User: The target is Phosphoesterase, from Archaea, and the binder is a nanobody. Both chains are numbered sequentially from their first residue.
Target sequence: MIKVNKDELLIGLIGDTHIPSRQSEIPPIIIEDFKKRNIDYLLHLGDFTSYKVYTNLQETFGKDKVIAVIGNMDKHQLREILPETLELELYGHKIFITHGMGGPNIIIKRLNKKFDLSKYDIIIFGHVHRPYNETWRDGKLYLCPGTPTDKHFTDINSYAYFRISKEKVEPEIIYL
Starting binder, the first template: EVQLVESGGGLVQAGGSLRLSCVASGITGLSAYMAWYRQPPGNERDWVATIINDIPFYADSVKGRFTVSRDNAKNTLYLQMNSLEPEDTATYYCWDFERPIWGQGTLVTVSS

Co-folded model of the target and the binder:
Amino acid sequence: MIKVNKDELLIGLIGDTHIPSRQSEIPPIIIEDFKKRNIDYLLHLGDFTSYKVYTNLQETFGKDKVIAVIGNMDKHQLREILPETLELELYGHKIFITHGMGGPNIIIKRLNKKFDLSKYDIIIFGHVHRPYNETWRDGKLYLCPGTPTDKHFTDINSYAYFRISKEKVEPEIIYL
Amino acid sequence: EVQLVESGGGLVQAGGSLRLSCVASGITGLSAYMAWYRQPPGNERDWVATIINDIPFYADSVKGRFTVSRDNAKNTLYLQMNSLEPEDTATYYCWDFERPIWGQGTLVTVSS
Repeated sequence: MIKVNKDELLIGLIGDTHIPSRQSEIPPIIIEDFKKRNIDYLLHLGDFTSYKVYTNLQETFGKDKVIAVIGNMDKHQLREILPETLELELYGHKIFITHGMGGPNIIIKRLNKKFDLSKYDIIIFGHVHRPYNETWRDGKLYLCPGTPTDKHFTDINSYAYFRISKEKVEPEIIYL
Repeated sequence: EVQLVESGGGLVQAGGSLRLSCVASGITGLSAYMAWYRQPPGNERDWVATIINDIPFYADSVKGRFTVSRDNAKNTLYLQMNSLEPEDTATYYCWDFERPIWGQGTLVTVSS
């Protein structure tokens, strides 16, 4: 389908999976949850890090349902096919997507320094291995799914989804 | 060096149609992530559409009137513009997310 004809979409969010260095696979409970919810798209915020993780997600959900940006640790094969940034508009909500840089306490400042975010309503990012679901003082929603696999830099493992329609944006962080 | 060359612009009456082309030179294959942007006279560049493999996403202002598509064998990205309105007047640019270089664009002028 080349045209969105639903009143609402459900988008799965995952990032910083770091396969195989942190775990051998994305925890299957996450994949099964996304299937159970019938997500319309899966958005991976980068740091897969292997190409096989990307292709496995495509095999599982369909090539046309997996959307991704490149992370700083991703292997060369992924750097040849994935963008650094992506922008979308869904139901009138303008969305900016990037992996991100810097630490968790400065990430929002670093994003606004590197990018002109003035026209976007929703900023989705990864990198910091910490979930974010915050409406900032600039009126924008900053959303990060965290990491489902890394226990080296955090004790908190998570993924996310959001439901989006003309009337609402409803993100939810899911803790493992 | 890789360049993106836009063509197909011109003067058209309101309600008319144009098809823009974007040809990648000096390399094989379009990136999986491609986009169209436009810059109205005296204004900033605005996002029009993104295509990820074969799945398009559109700005609300063009949804239902514009169609983005690709022909990978010809290294060409297309923008089919139907039901054109004077507000669509702009220089149109293609964008390859792997190659962040803007070309010269192609001017579309829609008269009332």
Structures and outcomes here are all computed, none measured: each effect comes from comparing the interface scores a structure prediction model gives the variant and its template. First, T50A/I55L/E98P, with two edits in CDR2 and one in CDR3. Is it an upgrade over the template for binding?

Model: No, it's a downgrade, and a large one by prediction, so the template stays. In the template, the binder's Thr50 lightly touches target Leu86 and Glu87, Ile55 packs against Asp64, and Glu98 rests on Ile81. The model can't place the variant with confidence, so there are no new contacts to read. With three edits made together, the loss can't be pinned on any one of them.

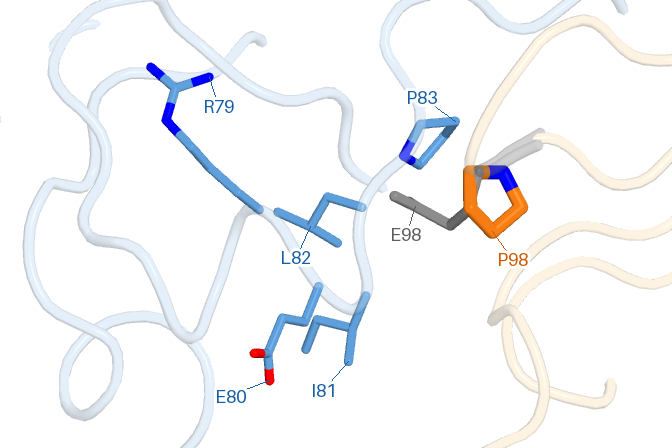
Close-up of E98P from the T50A/I55L/E98P variant, laid onto the earlier pose, with the old side chain in gray, the new one in orange and target residues Arg79 to Pro83 in blue. The close-ups each come from a single predicted structure, whose polar contacts are dashed; the text goes by what most predictions agree on, which may be fewer bonds.

User: Quick sanity check on T50R alone, on the same template: gain, loss, or wash?

Model: Loss, a large one in the predictions, and the template is kept. Thr50 is a small CDR2 residue with only slight contact to the target's Leu86 and Glu87. Arginine is much longer and carries a positive charge. A nearby acid such as Glu87 might seem to welcome that, yet the model finds no reliable placement. A likely reason is that the added bulk doesn't fit here.

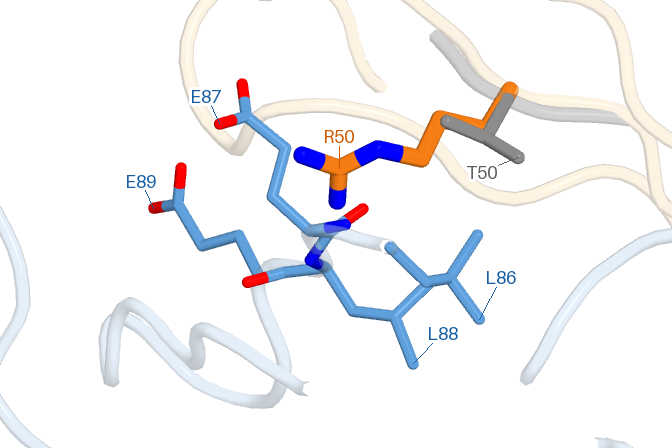
Close-up of T50R laid onto the earlier pose, with target residues Leu86, Glu87, Leu88 and Glu89.

User: Now CDR3. What's the binding outcome of E98M?

Model: An improvement, and a large one as modelled, so E98M becomes the template. Glu98 packed only on the target's Ile81. Met98 reaches Glu80, Ile81, Leu82 and Pro83, while neighboring Phe97 picks up Glu87. The binder's Asp60 loses its packing on Glu89, evidently a small price. The probable reason is that a flexible, uncharged side chain suits this largely greasy patch better than a charged one.

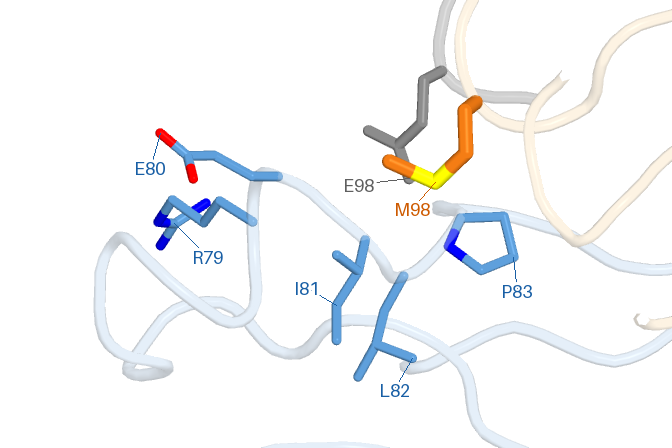
Close-up of E98M, with target residues Arg79, Glu80, Ile81, Leu82 and Pro83.

User: Weaker or stronger: the binder with F57M, in CDR2?

Model: Weaker, by a wide predicted margin, and the template doesn't change. Phe57 packs on Leu88 and Leu90, two strand residues of the target. Methionine is also hydrophobic, but it lacks the flat aromatic ring, and the model no longer settles on a dependable pose. Losing the ring may be what hurts on this template.

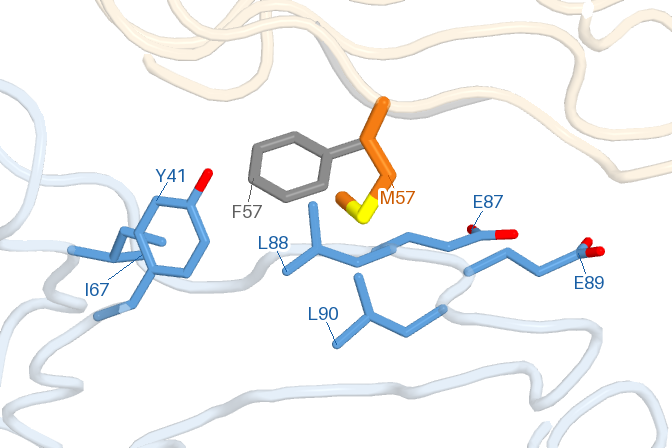
Close-up of F57M laid onto the earlier pose, with target residues Tyr41, Ile67, Glu87, Leu88, Glu89 and Leu90.

User: Is binding to the target diminished in the Y33I variant? That one is in CDR1.

Model: Yes, diminished, and the predicted drop is large; the template stands. Tyr33 does two jobs: its side chain hydrogen-bonds to the backbone of the target's Ala68, and it packs on Leu82, Pro83 and Leu86. Isoleucine could still offer a greasy surface, but its side chain can't form a hydrogen bond. That missing bond, along with the lost ring, plausibly explains why no trustworthy pose emerges.

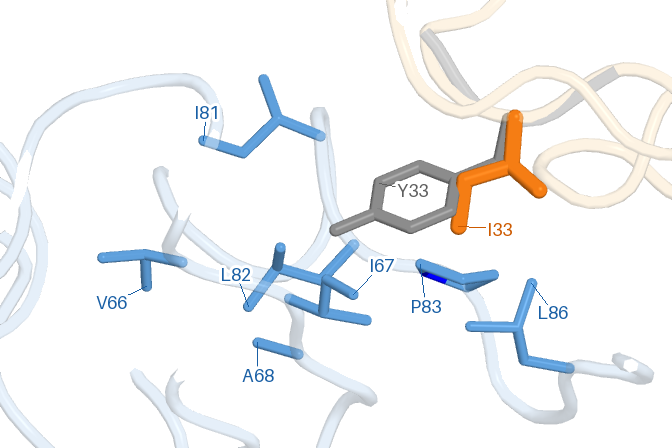
Close-up of Y33I laid onto the earlier pose, with target residues Val66, Ile67, Ala68, Ile81, Leu82, Pro83 and Leu86.

User: Back to CDR2. Would I55R disrupt binding to the target?

Model: Yes, binding is disrupted, severely so in the model, and the template is unchanged. Ile55 now packs on the target's Tyr41 and Asp64. An arginine near Asp64 sounds attractive on charge alone, but the variant gets no confident placement, so no salt bridge can be claimed. Swapping a compact greasy side chain for a long charged one seems to cost more than it offers.

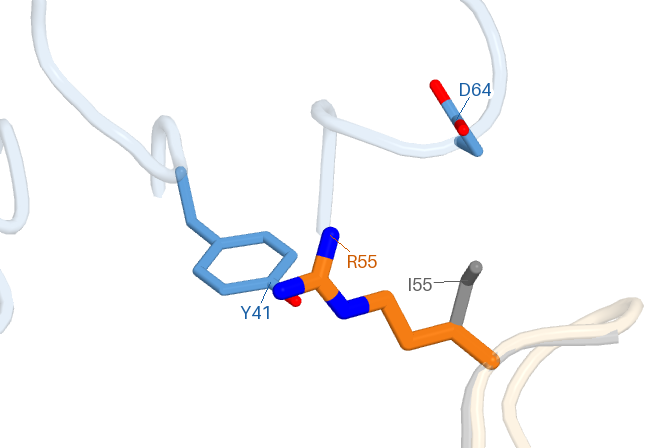
Close-up of I55R laid onto the earlier pose, with target residues Tyr41 and Asp64.

User: And I55K, the other positive charge: is it an upgrade over the template?

Model: No, it's a downgrade, again a large one by prediction, with the template retained. The same Ile55 contacts with Tyr41 and Asp64 are at stake, and again the model can't commit to a pose. Lysine shares arginine's length and positive charge, so the same inference holds: opposite charge next to Asp64 isn't enough to rescue the swap.

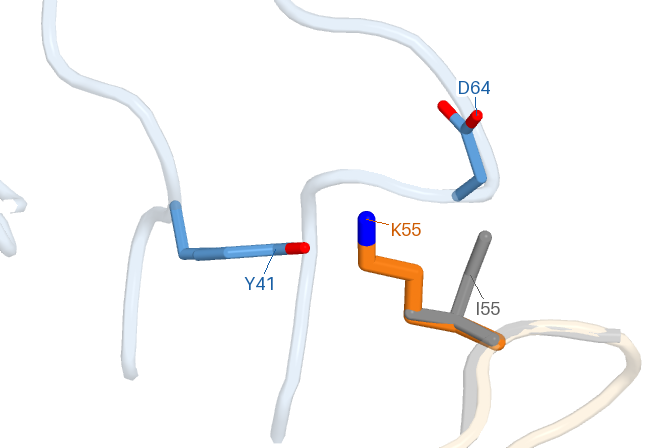
Close-up of I55K laid onto the earlier pose, with target residues Tyr41 and Asp64.

User: Quick sanity check on P56N, one position along: gain, loss, or wash?

Model: Wash, as far as the predictions can tell, so the template stays put. Pro56 has no steady contact with the target, and Asn56 does little more than brush Lys3. With so little at stake on either side, a near-neutral result is expected.

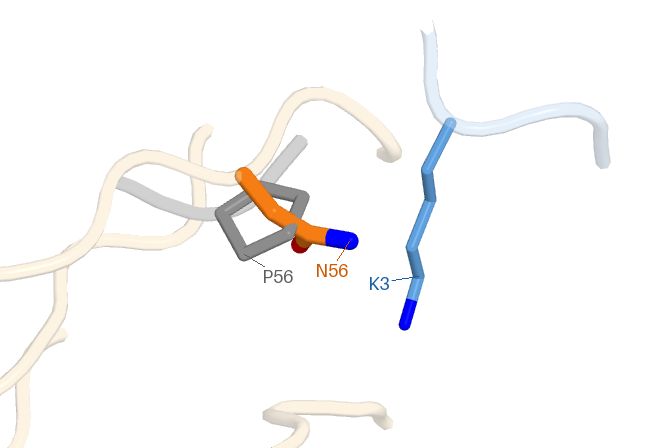
Close-up of P56N, with target residue Lys3.

User: Position 55 again, this time small and polar. What's the binding outcome of I55S?

Model: No meaningful shift in predicted binding, and the template is kept. Ile55's packing on Tyr41 and Asp64 goes, but the Ser55 side chain hydrogen-bonds to the backbone of Asp64. Nearby, the binder's Asn53 packs on Lys63, and the backbone of Asp54 hydrogen-bonds to Asp64, although the two acids also bring like charges close. The new polar contacts probably offset the lost greasy ones.

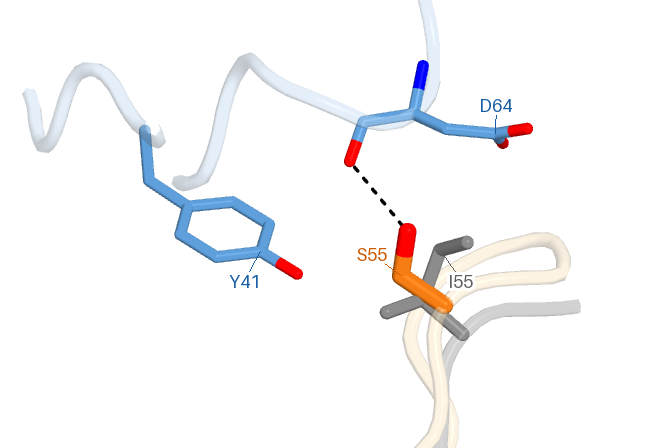
Close-up of I55S, with target residues Tyr41 and Asp64.

User: Next, three together: P56N/A59L/F97Y, two in CDR2 and one in CDR3. Weaker or stronger?

Model: Stronger, a plain predicted improvement, and all three edits move into the template. The clearest change is at 97: Phe97 packed on Pro83, Leu86 and Glu87, whereas Tyr97 packs on Pro83, Thr85 and Leu86 and its side chain hydrogen-bonds to the backbone of Glu87. Asn56 still has no steady contact, and Leu59 only grazes Glu89, as Ala59 did. Ile55 gains Lys65 and Ile67, while Arg45, Trp47 and Thr50 each lose a contact. The new hydrogen bond may help, but the trial doesn't separate the three edits.

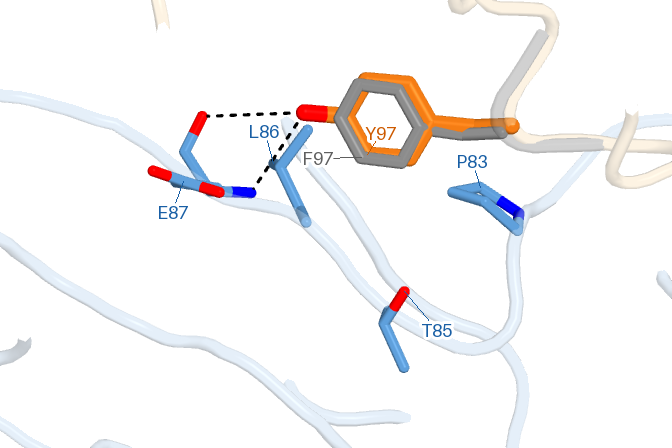
Close-up of F97Y from the P56N/A59L/F97Y variant, with target residues Pro83, Thr85, Leu86 and Glu87.

User: F57M comes up again on this new template. Is binding diminished this time?

Model: No, it is undiminished: the model puts it level with the template, which stays. Phe57 packs on Tyr41, Ile67, Leu88 and Leu90; Met57 keeps only Tyr41 and Leu88. Asp60 also loses a hydrogen bond to the backbone of Gly92, while Asp54 gains packing on Lys63 and Asp64. The same edit was a large predicted loss earlier, so its effect depends on the surrounding design. The contacts don't show why.

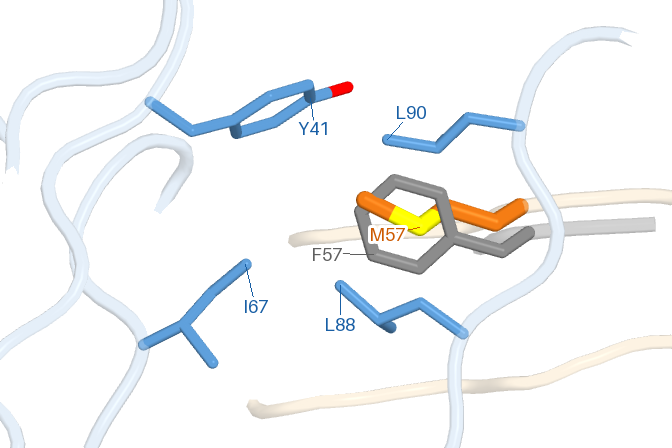
Close-up of F57M on the newer template, with target residues Tyr41, Ile67, Leu88 and Leu90.

User: Would Y97H, in CDR3, disrupt binding to the target?

Model: Yes, binding is disrupted, with a large predicted loss, so Tyr97 remains in the template. His97 still packs on Pro83 and Leu86, but it loses Thr85 and the side-chain hydrogen bond to the backbone of Glu87. Histidine is smaller than tyrosine, and the lost polar link is a reasonable suspect.

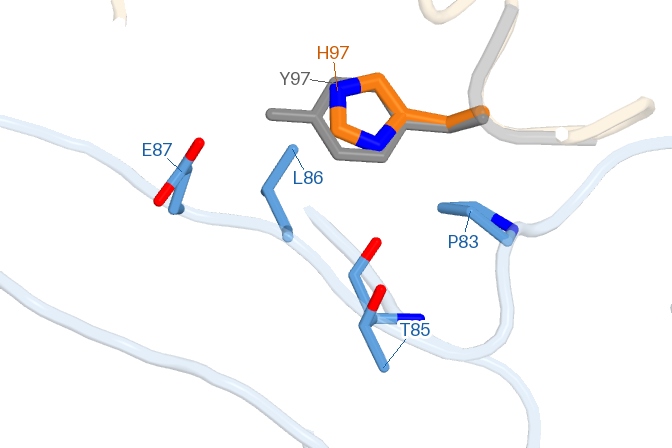
Close-up of Y97H, with target residues Pro83, Thr85, Leu86 and Glu87.

User: Is L59V, at the CDR2 position changed earlier, an upgrade over the template?

Model: No, it's a sideways move in the predictions, and the template keeps Leu59. Leucine and valine both make only slight contact with Glu89. The hydrogen bond from Asp60 to the backbone of Gly92 disappears, with no clear effect on the outcome. A modest trim to a side chain that does little should matter little.

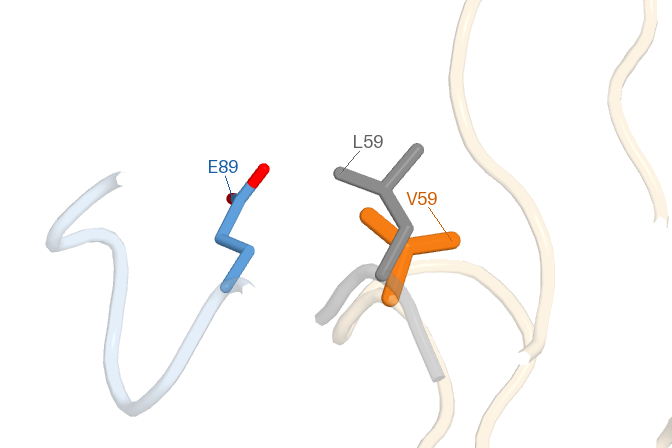
Close-up of L59V, with target residue Glu89.

User: Back to CDR1 with a larger aromatic. Y33W: gain, loss, or wash?

Model: Loss, a large one as computed, and the template holds. Tyr33 still has its side-chain hydrogen bond to the backbone of Ala68 and its packing on Leu82, Pro83 and Leu86. Tryptophan is aromatic too, but bulkier, and the model finds no confident pose. With Y33I also failing, an aromatic ring alone doesn't seem to be enough; tyrosine's size and hydroxyl together may be what fits.

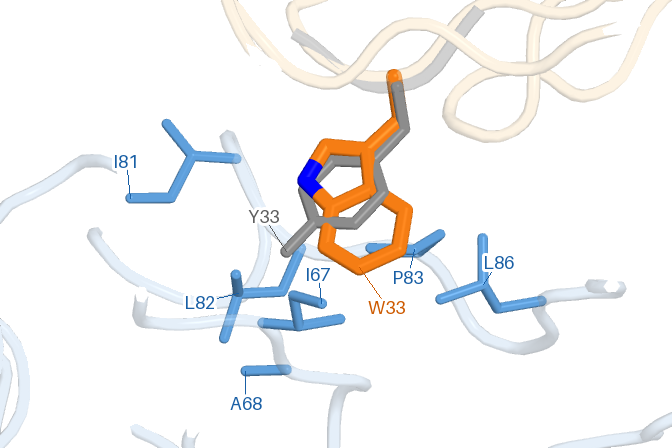
Close-up of Y33W laid onto the earlier pose, with target residues Ile67, Ala68, Ile81, Leu82, Pro83 and Leu86.

User: What's the binding outcome of M98V, at the tip of CDR3?

Model: An improvement, a plain one by prediction, and Val98 enters the template. Met98 packed on Glu80, Ile81, Leu82 and Pro83; Val98 keeps the last three and drops Glu80. Contact count therefore doesn't explain the gain. One possibility is that valine, shorter and stiffer, pays less to be held in place against the same greasy patch.

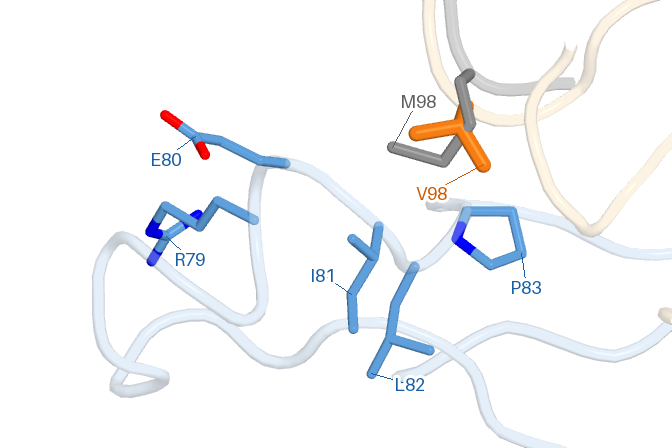
Close-up of M98V, with target residues Arg79, Glu80, Ile81, Leu82 and Pro83.

User: And Y97N on that template: weaker or stronger?

Model: Neither; the predicted change is negligible, and the template stays. Tyr97 packs on Pro83, Thr85 and Leu86 and hydrogen-bonds to the backbone of Glu87. Asn97 packs only on Pro83, but its side chain hydrogen-bonds to the backbone of Thr85 instead. Replacing one polar link with another may make up for the lost packing, something histidine didn't manage.

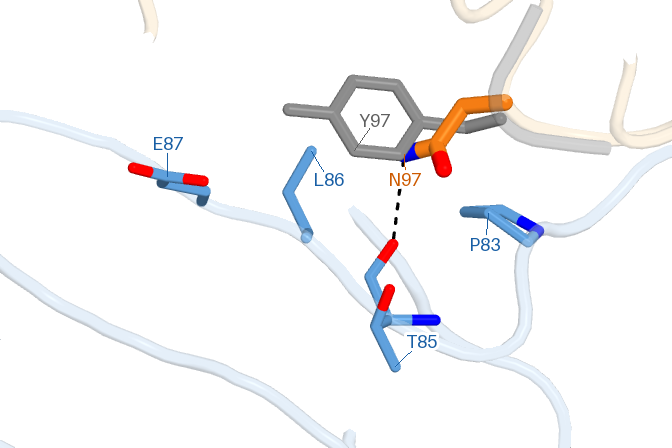
Close-up of Y97N, with target residues Pro83, Thr85, Leu86 and Glu87.

User: Which design is best overall, and what does this target want from a binder?

Model: The best is the template with Val98, which also carries Asn56, Leu59 and Tyr97. It is predicted to bind far better than the starting design.
Final design: EVQLVESGGGLVQAGGSLRLSCVASGITGLSAYMAWYRQPPGNERDWVATIINDINFYLDSVKGRFTVSRDNAKNTLYLQMNSLEPEDTATYYCWDYVRPIWGQGTLVTVSS

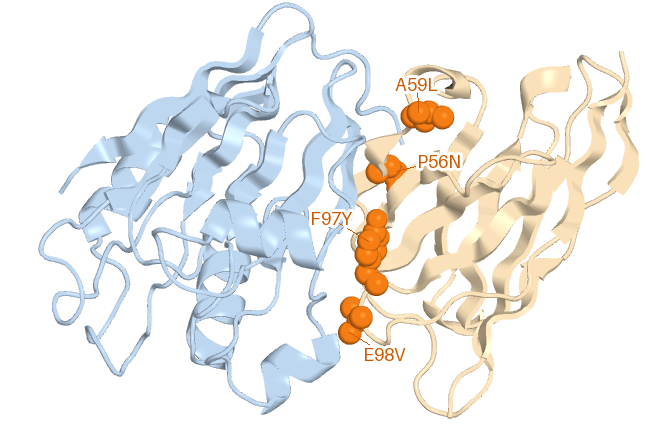
The whole final complex, with the target in pale blue, the binder in pale orange, and the side chains that differ from the start as orange spheres.

User: So what are the lessons, position by position?

Model: The predictions favor a mostly greasy surface with a few well-placed hydrogen bonds. At 33, keep tyrosine, which bonds to Ala68's backbone and packs on Leu82, Pro83 and Leu86; both isoleucine and tryptophan fail. At 98, choose an uncharged, hydrophobic side chain for Ile81, Leu82 and Pro83: methionine beats glutamate, and valine beats methionine. At 97, tyrosine or asparagine can bond to the target's backbone, while histidine is best avoided.

At 55, isoleucine and serine are both acceptable, but arginine and lysine are not, despite Asp64 nearby. At 57, phenylalanine is the safer choice, since methionine is tolerated on only one of two templates. Avoid arginine at 50. Positions 56 and 59 look forgiving, and their share in the three-edit gain stays unresolved. Trp47 and Ile52 also pack on the target's Leu86 to Glu89 stretch, but neither was varied, so their importance is only suggested by their contacts.